Nanobody variants against S-adenosylmethionine decarboxylase

The target is the S-adenosylmethionine decarboxylase proenzyme of Betaproteobacteria, the precursor of an enzyme in polyamine synthesis. The site centres on a helix, with the loop before it and a strand beside it.

Target sequence: MQLAGQHCLLDVSGIDIEWAKDAVRIEALLREVAHAAGATIINSHFHTFGAGGGVTGVLLLAESHISIHTWPEHAYAALDIFMCGSHQIELALCLLKSKMQSDFININMINRGLPTNLN

Starting nanobody sequence: QVQLQESGGGLVQPGGSLRLSCAASGGTLSDYHMSWVRQAPGEGREWVSTITKRDGSPFYADSVKGRFTIARDNVKNTLYLLMDSLKSDDTAVYYCAKFVLDYDPGTVFHWGQGTQVTVSS

Predicted starting complex, target first:
Amino acid sequence: MQLAGQHCLLDVSGIDIEWAKDAVRIEALLREVAHAAGATIINSHFHTFGAGGGVTGVLLLAESHISIHTWPEHAYAALDIFMCGSHQIELALCLLKSKMQSDFININMINRGLPTNLN
Amino acid sequence: QVQLQESGGGLVQPGGSLRLSCAASGGTLSDYHMSWVRQAPGEGREWVSTITKRDGSPFYADSVKGRFTIARDNVKNTLYLLMDSLKSDDTAVYYCAKFVLDYDPGTVFHWGQGTQVTVSS
């Protein structure tokens, strides 16, 4: 049996400060990305720390998830995107980069799952 | 290595139509997710449309859905944006963008120089 998927860790700098404080706009962007990548959205939870604070949140997908944590004071967000092999993680990354205002994105991609049987 | 050259912009009246082209050299467009992005004066860049690599599935921003059509001609190695029912809010420089997922040093878009679209009465 193989549990296959890709986990993408993103460090995003130079983001729009007002967006970074706005849980509603953050959730909307992540929902658009997930939907376009062919994922089925199950649920979400986004929390605003208030008064100029950041947002932390998770978007639960049928076979995957997206999470984010923003630091408006540093114009920075940390995201992780986990998607199964049938979903288009590369398209998700493309749309995310296209839709976000950012100066730089650092990406670390990790393959997830148990090794297949050696033949 | 892929070079992108946008063309087809111009001045058009509201309700008019334009076709933008993005010619590519040094690589095959169908190997990449391709996007149109626009930037109005004093604004950030706004995503317009994406066409997926290989299968060519189109995606559109809500602001252009039903009015714009993204298309790829694999024989001519050219990306198009067909714009109908143009509004003054569509005035911008339009860029063709190639998405490259490079794990070292991360993702990048390669942009052309852009083509100006001006919608004025």
């Amino acid at each position: 049996m193989q549990l296959a998927g890709q986990h993408c860790l993103l460090d995003v700098s130079g983001i729009d400060i007002e967006w970074a404080k706005d849980a509603v706009r953050i959730e909307a962007l992540l929902r658009e990305v997930a939907h376009a990548a062919g994922a089925t959205i199950i649920n979400s939870h986004f929390h605003t720390f208030g008064a100029g604070g950041g947002v932390t949140g998770v978007l639960l997908l049928a076979e995957s998830h997206i999470s984010i944590h923003t630091w408006p004071e540093h114009a920075y967000a940390a995201l992780d995107i986990f998607m199964c092999g049938s979903h288009q993680i590369e398209l998700a990354l493309c749309l995310l980069k296209s839709k976000m205002q950012s100066d730089f994105i650092n990406i670390n991609m990790i393959n997830r799952g148990l090794p297949t049987n050696l033949n | 290595q892929v070079q992108l050259q946008e063309s087809g912009g111009g001045l058009v009246q509201p309700g008019g139509s334009l076709r933008l082209s993005c010619a590519a050299s040094g690589g095959t467009l169908s190997d990449y997710h391709m996007s149109w992005v626009r930037q109005a004066p004093g604004e950030g860049r706004e995503w317009v449309s994406t066409i997926t690599k290989r299968d060519g599935s189109p995606f559109y921003a809500d602001s252009v859905k039903g009015r714009f059509t993204i298309a790829r001609d694999n024989v001519k190695n050219t990306l198009y944006l067909l714009m109908d029912s143009l509004k003054s809010d569509d005035t911008a420089v339009y860029y063709c963008a190639k998405f490259v997922l490079d794990y070292d040093p991360g993702t990048v878009f390669h942009w052309g120089q852009g083509t100006q679209v001006t919608v004025s009465s």

All structures and outcomes here are computed predictions, untested by experiment. Residues are numbered sequentially along each chain, without an antibody numbering scheme. Each variant is compared with the parent, the best design so far, and every substitution lies in one of the binder's recognition loops, CDR1, CDR2 or CDR3.

Problem: Binder Thr107, in CDR3, rests against target Ile107 on the strand. Is leucine in place of Thr107 likely to make the binder stickier?

Solution: Yes, it is predicted to be stickier, and this variant becomes the parent. The leucine touches target Leu93, Lys97, Ile105 and Ile107 and forms a backbone hydrogen bond with Ile105, while binder Leu101 also reaches target Ile107. A longer, nonpolar side chain probably fills the space between helix and strand better.

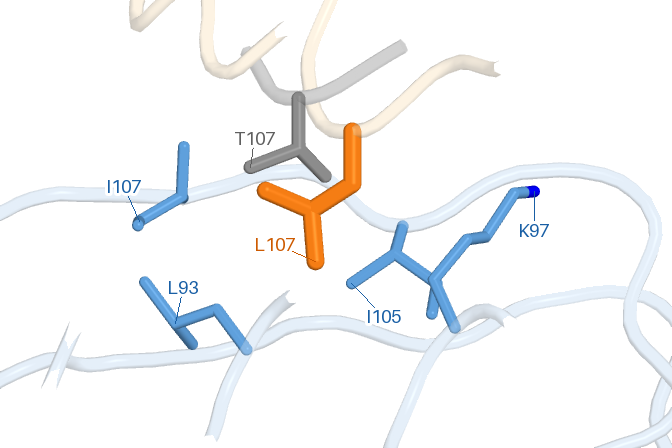
Leucine (orange) in place of Thr107 (gray), with target Leu93, Lys97, Ile105 and Ile107 in blue. The close-ups each come from a single predicted structure, whose polar contacts are dashed; the text counts only contacts that most of the models share.

Problem: Binder Pro105, in CDR3, only grazes target Phe104 and Ile105. What is the verdict on asparagine in place of Pro105: a help, a hindrance, or neither?

Solution: Neither, by prediction, so the parent stays. Asparagine grazes the same residues, which suggests that the proline ring contributes little here.

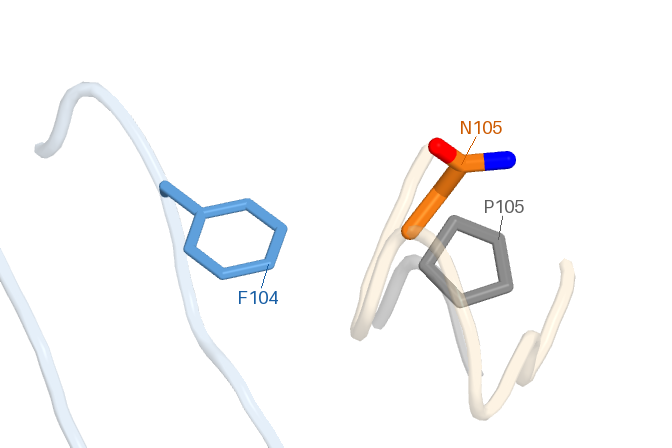
Asparagine in place of Pro105, beside target Phe104.

Problem: Binder Asp104, in CDR3, has no lasting contact with the target. Is asparagine in place of Asp104 bad news for binding?

Solution: No, the computed news is neither good nor bad, and the parent is kept. Asparagine also stays clear of the target, so the lost negative charge probably matters little.

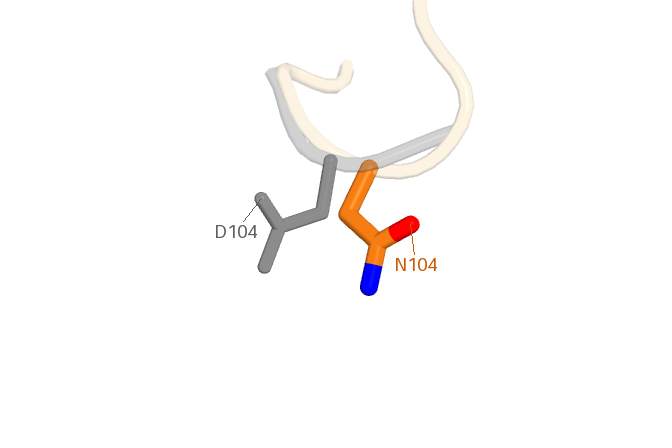
Asparagine in place of Asp104, with no target residue near enough to show.

Problem: Binder Thr52, in CDR2, lies against target Leu91 on the helix. Is serine in place of Thr52 harmful or helpful to the complex?

Solution: It is predicted to be helpful, and is carried forward. Serine keeps the contact, and binder Phe59 now also reaches target Leu95. Removing a methyl group may let CDR2 settle more closely against the helix.

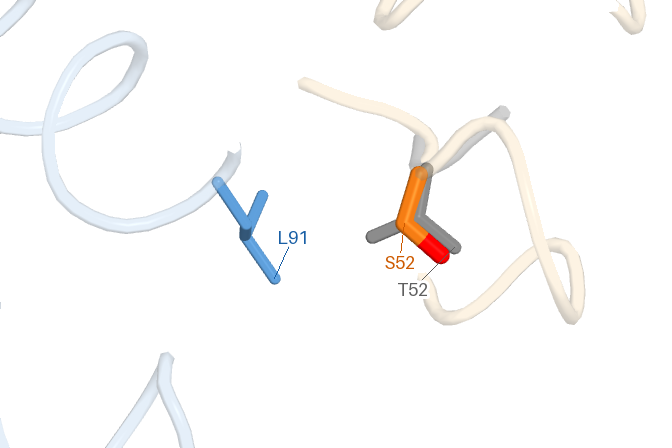
Serine in place of Thr52, beside target Leu91.

Problem: In CDR3, binder Phe99 touches target Glu90, Leu93 and Cys94; binder Leu101 touches target Leu93, Ile107 and Met109; and binder Phe109 touches target Cys94, Lys97 and Ser98. Are tyrosine in place of Phe99, valine in place of Leu101 and leucine in place of Phe109 likely to make the binder stickier?

Solution: No, it is predicted to be far less sticky, and the parent stands. The variant cannot be placed reliably on the target. Adding a hydroxyl and shrinking two nonpolar side chains may spoil the central packing, though the blame cannot be divided among them.

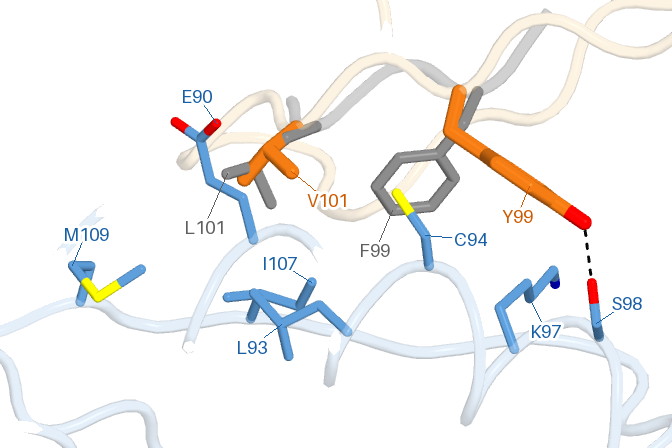
Tyrosine in place of Phe99 and valine in place of Leu101, near target Glu90, Leu93, Cys94, Ile107 and Met109.

Problem: Binder Gly106, in CDR3, skims the target strand from Phe104 to Ile107. Is arginine in place of Gly106 a help, a hindrance, or neither?

Solution: A predicted hindrance, so the parent keeps glycine. Arginine leans on target Phe104, while binder Pro105 loses the contact it has with that ring in the parent. With proline next door, the loop may struggle to accommodate a larger residue with less backbone freedom.

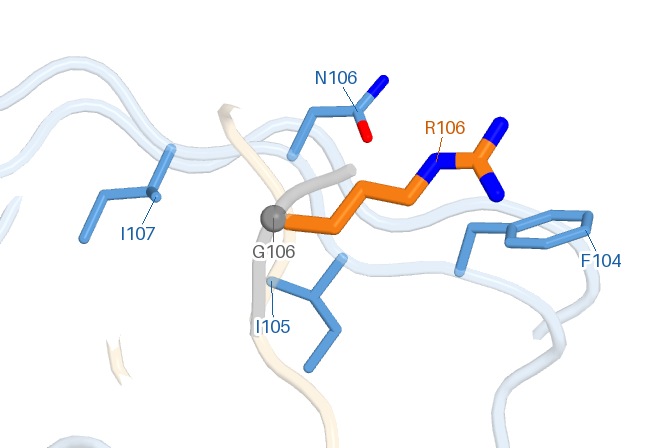
Arginine in place of Gly106, along target Phe104, Ile105, Asn106 and Ile107.

Problem: In the parent that now carries Ser52, binder Asp104 still makes no stable target contact. Is asparagine in place of Asp104 bad news in this setting?

Solution: No, predicted binding is about the same, and the parent stays. Asparagine finds no partner either. Contacts of binder Leu101 with target Ile107 and binder Pro105 with target Phe104 drop away without evident cost.

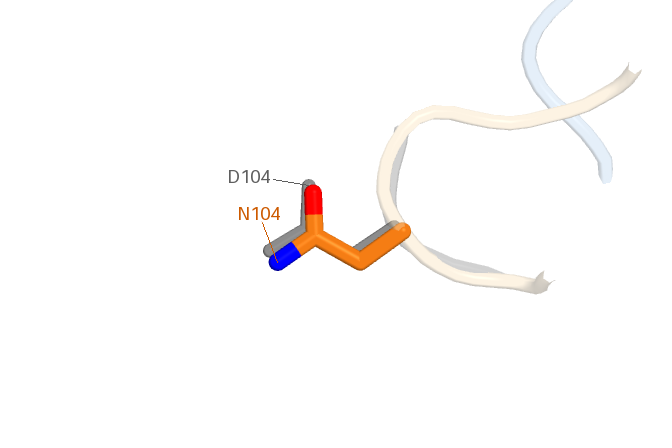
Asparagine in place of Asp104, with the target too distant to draw.

Problem: In CDR2, binder Arg54 brushes target Gln88, and binder Phe59 covers target Ala36, Leu91 and Leu95; binder Gly106 skims the strand. Are leucine in place of Arg54, glutamine in place of Phe59 and histidine in place of Gly106 harmful or helpful?

Solution: Very harmful, by prediction, and none is kept. No dependable binding position emerges. Putting polar glutamine over a nonpolar patch is a plausible cause, as is crowding by histidine, but this variant cannot separate the three effects.

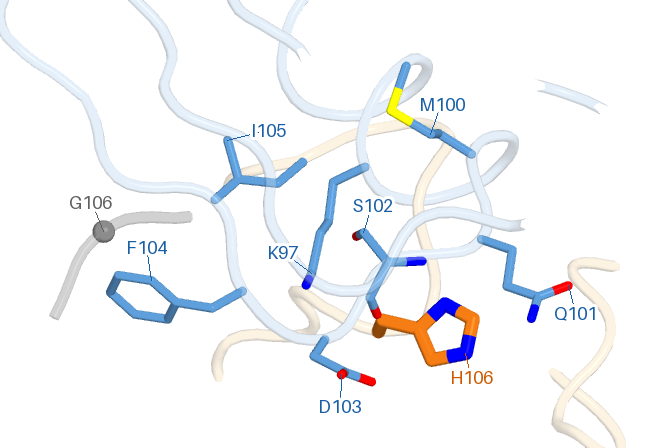
Histidine in place of Gly106, laid onto the parent's pose, with target Lys97 and Met100 through Ile105.

Problem: Binder Pro105 sits against target Phe104 in the present parent. Is valine in place of Pro105 likely to make the binder stickier?

Solution: No, binding is expected to be essentially unchanged, and proline stays. Valine makes only glancing contact with target Ile105, so the proline's contact with the aromatic ring seems dispensable.

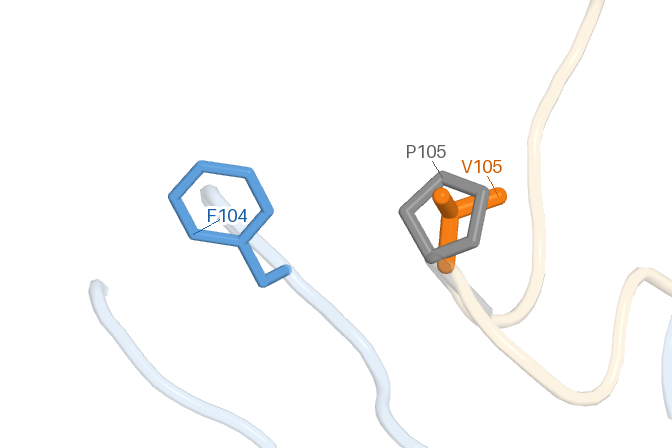
Valine in place of Pro105, beside target Phe104.

Problem: Binder His33, in CDR1, meets target Glu90, Leu91 and Cys94 on the helix. What is the verdict on valine in place of His33?

Solution: A predicted help, giving a new parent. Valine meets the same residues, and binder Arg54 settles against target Gln88, while binder Ser52 and Pro105 lose their packing with target Leu91 and Phe104, respectively. A compact nonpolar group probably suits the leucine and cysteine surface better than a polar ring.

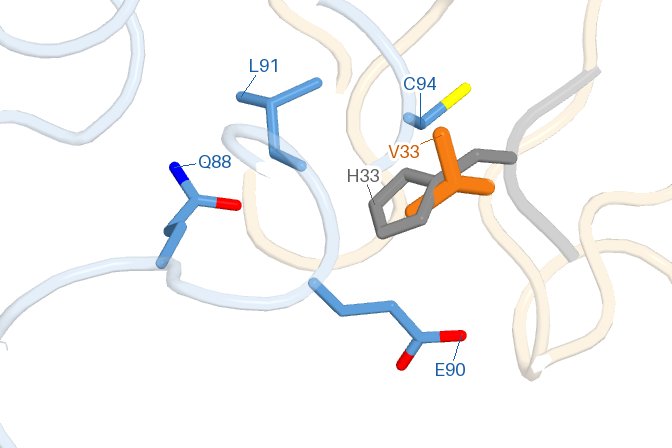
Valine in place of His33, with target Gln88, Glu90, Leu91 and Cys94.

Problem: Binder Thr50, in CDR2, presses on target Leu95. Is serine in place of Thr50 bad news for binding?

Solution: Yes, modelled binding is weaker, and threonine stays. Serine leaves target Leu95 and only brushes Leu91 and Cys94, and binder Arg54 slips off target Gln88. Contacts gained by binder Lys53, Leu107 and Phe109 do not compensate. Unlike the methyl group at binder position 52, this one appears to fill useful space.

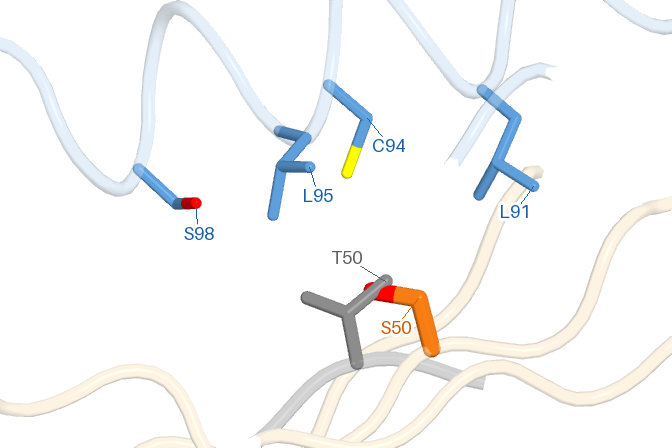
Serine in place of Thr50, with target Leu91, Cys94, Leu95 and Ser98.

Problem: Binder Leu107 spans target Leu93, Lys97, Ile105 and Ile107, with a backbone hydrogen bond to Ile105. Is valine in place of Leu107 harmful or helpful?

Solution: Harmful in the prediction, so leucine remains. Valine touches target Lys97, Phe104 and Ile107 but loses Leu93 and Ile105, hydrogen bond included, although binder Ser52 regains target Leu91. Like the original threonine, valine is short and branches near the backbone, and probably lacks the necessary reach.

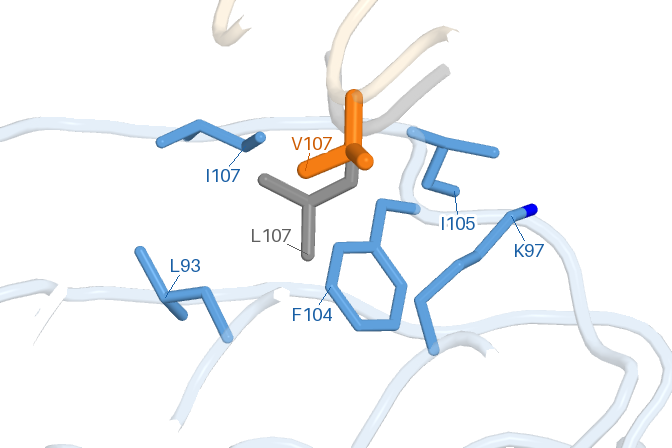
Valine in place of Leu107, with target Leu93, Lys97, Phe104, Ile105 and Ile107.

Problem: Binder Leu101 now touches target Glu90, Leu93 and Met109, while binder Pro105 and Gly106 only skim the strand. Are isoleucine in place of Leu101, asparagine in place of Pro105 and arginine in place of Gly106 likely to make the binder stickier?

Solution: Yes, it is predicted to be stickier, and all three enter the parent. Binder Ile101 and Asn105 both touch target Ile107, and the asparagine's backbone hydrogen bonds to that residue's backbone. Binder Arg106 lies on target Phe104, and binder Leu107 adds a backbone hydrogen bond to target Lys97. In earlier parents the asparagine alone is neutral and the arginine alone unfavorable, while the isoleucine is untested alone. Together they may reshape the loop to pair with the strand, but none can take sole credit.

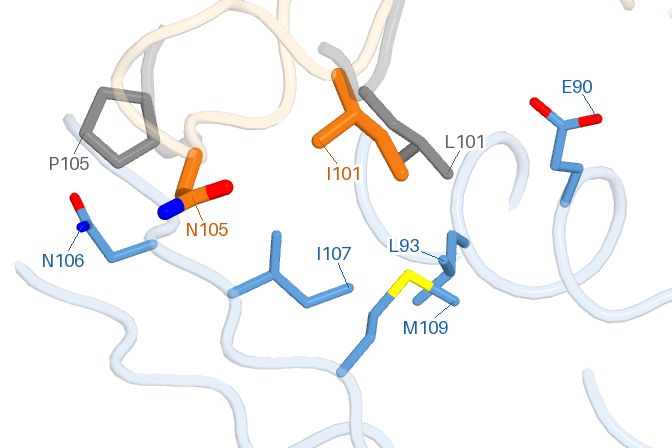
Isoleucine in place of Leu101 and asparagine in place of Pro105, with target Glu90, Leu93, Asn106, Ile107 and Met109.

Problem: Binder Phe59 covers target Ala36, Leu91 and Leu95. Is leucine in place of Phe59 a help, a hindrance, or neither?

Solution: Neither, really, as computed, and the parent is unchanged. Leucine keeps target Ala36 and Leu91. Both it and binder Thr50 lose target Leu95, while binder Phe99 gains target Lys97. A sizeable nonpolar side chain seems sufficient here, even without a ring.

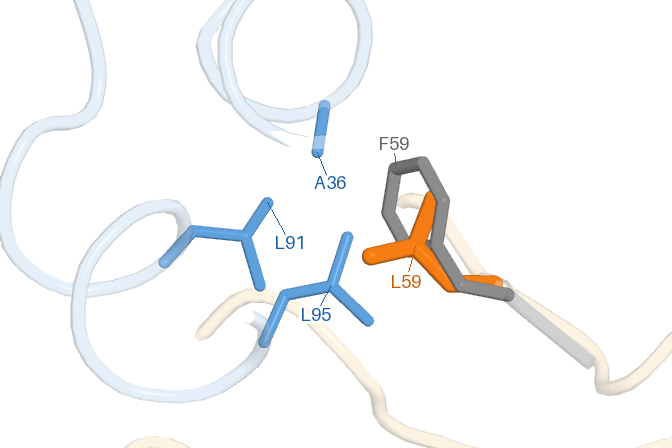
Leucine in place of Phe59, with target Ala36, Leu91 and Leu95.

Problem: Binder Val33 meets target Glu90, Leu91 and Cys94; binder Asp55, in CDR2, grazes target Gln88; and binder Asn105 pairs with target Ile107. Are arginine in place of Val33, glutamate in place of Asp55 and tryptophan in place of Asn105 bad news?

Solution: Yes, very bad news for predicted binding, and the parent stays. Arginine forms a salt bridge with target Glu90 but leaves Cys94, glutamate grazes target His87, and tryptophan keeps only the backbone bond. Binder framework residue Trp47 loses target Ser98 and Lys99, and binder Thr50 loses target Leu95. The added bulk may lever the binder off the helix, though no single substitution is shown to be responsible.

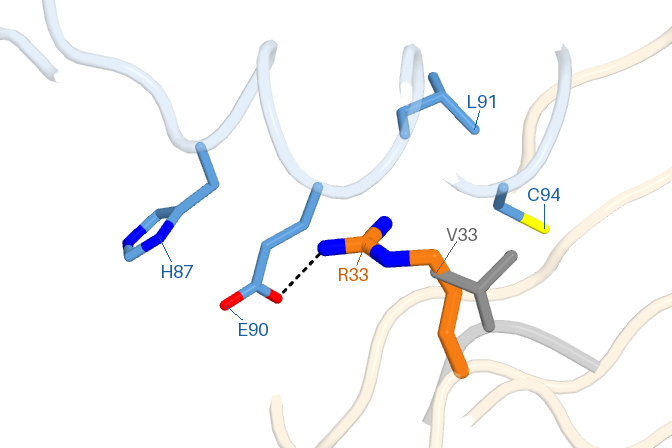
Arginine in place of Val33, with target His87, Glu90, Leu91 and Cys94.

Problem: Binder Phe99 rests on target Leu93 and Cys94. Is tyrosine in place of Phe99, on its own, harmful or helpful?

Solution: Harmful to the modelled complex, so phenylalanine stays. Tyrosine retains only target Cys94, and binder Asn105 and Leu107 both lose their packing with target Ile107. The hydroxyl probably fits poorly in this nonpolar space and disturbs the rest of CDR3.

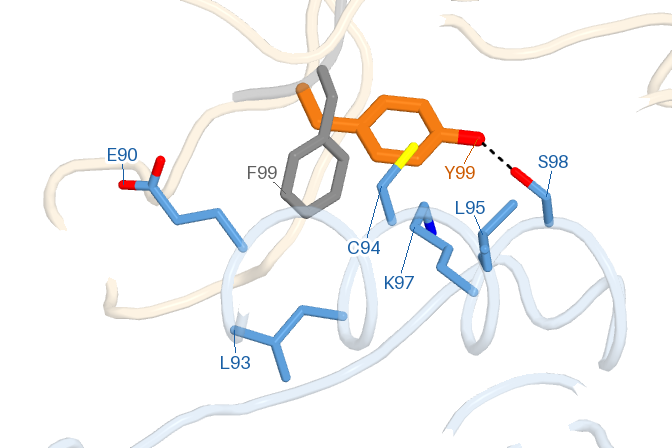
Tyrosine in place of Phe99, with target Glu90, Leu93, Cys94, Leu95, Lys97 and Ser98.

Problem: Binder Arg54 now lies against target Gln88 and hydrogen bonds to the backbone of target Ser86. Is glycine in place of Arg54 likely to make the binder stickier?

Solution: No, predicted binding is about unchanged, and arginine is retained. Glycine has no persistent contact, and binder Ser52 loses a hydrogen bond to target Gln88. These polar contacts at the edge of the site may be worth little because water can replace them.

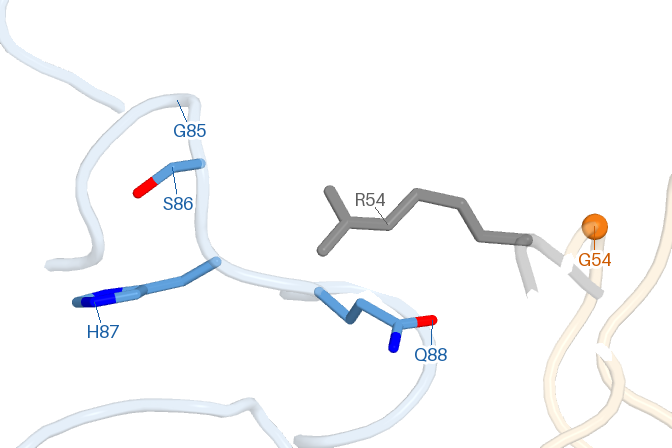
Glycine in place of Arg54, with target Gly85, Ser86, His87 and Gln88.

The best design overall differs from the start by Val33, Ser52, Ile101, Asn105, Arg106 and Leu107. It is predicted to bind far better than the starting nanobody, and its interface is modelled with confidence.

Final sequence: QVQLQESGGGLVQPGGSLRLSCAASGGTLSDYVMSWVRQAPGEGREWVSTISKRDGSPFYADSVKGRFTIARDNVKNTLYLLMDSLKSDDTAVYYCAKFVIDYDNRLVFHWGQGTQVTVSS

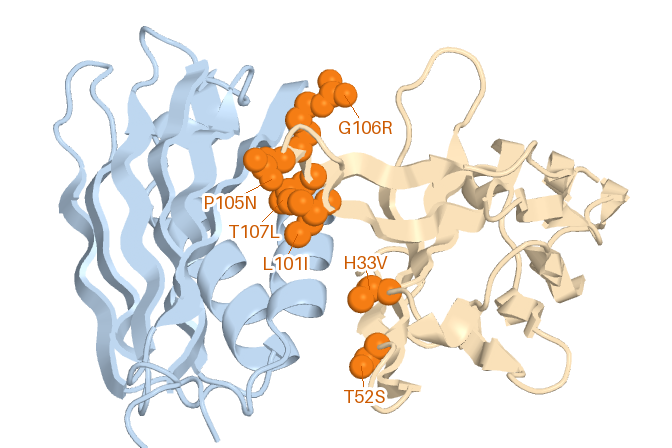
The whole final complex, with the target pale blue, the binder pale orange and the side chains that differ from the start as orange spheres.

The predictions favor close nonpolar packing along the target helix, around Leu91, Leu93, Cys94 and Leu95. On the binder, that means compact valine at 33, threonine at 50, the smaller serine at 52, phenylalanine or leucine at 59, and phenylalanine at 99. Binder Trp47 and Phe109 extend this surface, and binder Lys53 forms a salt bridge with target Glu90, though none of these three is varied alone.

Along the target strand, the predictions favor leucine at binder position 107 to reach across to the helix, and backbone pairing with target Ile105 and Ile107. Binder Ile101, Asn105 and Arg106 are supported as a set, while binder positions 54 and 104 tolerate the single substitutions tried.

The predictions argue against shortening binder residues 50 or 107, adding a hydroxyl at 99, or introducing arginine at 106 by itself. The largest predicted losses come from combined substitutions that put polar or charged groups into the nonpolar contact surface, even when a new salt bridge forms.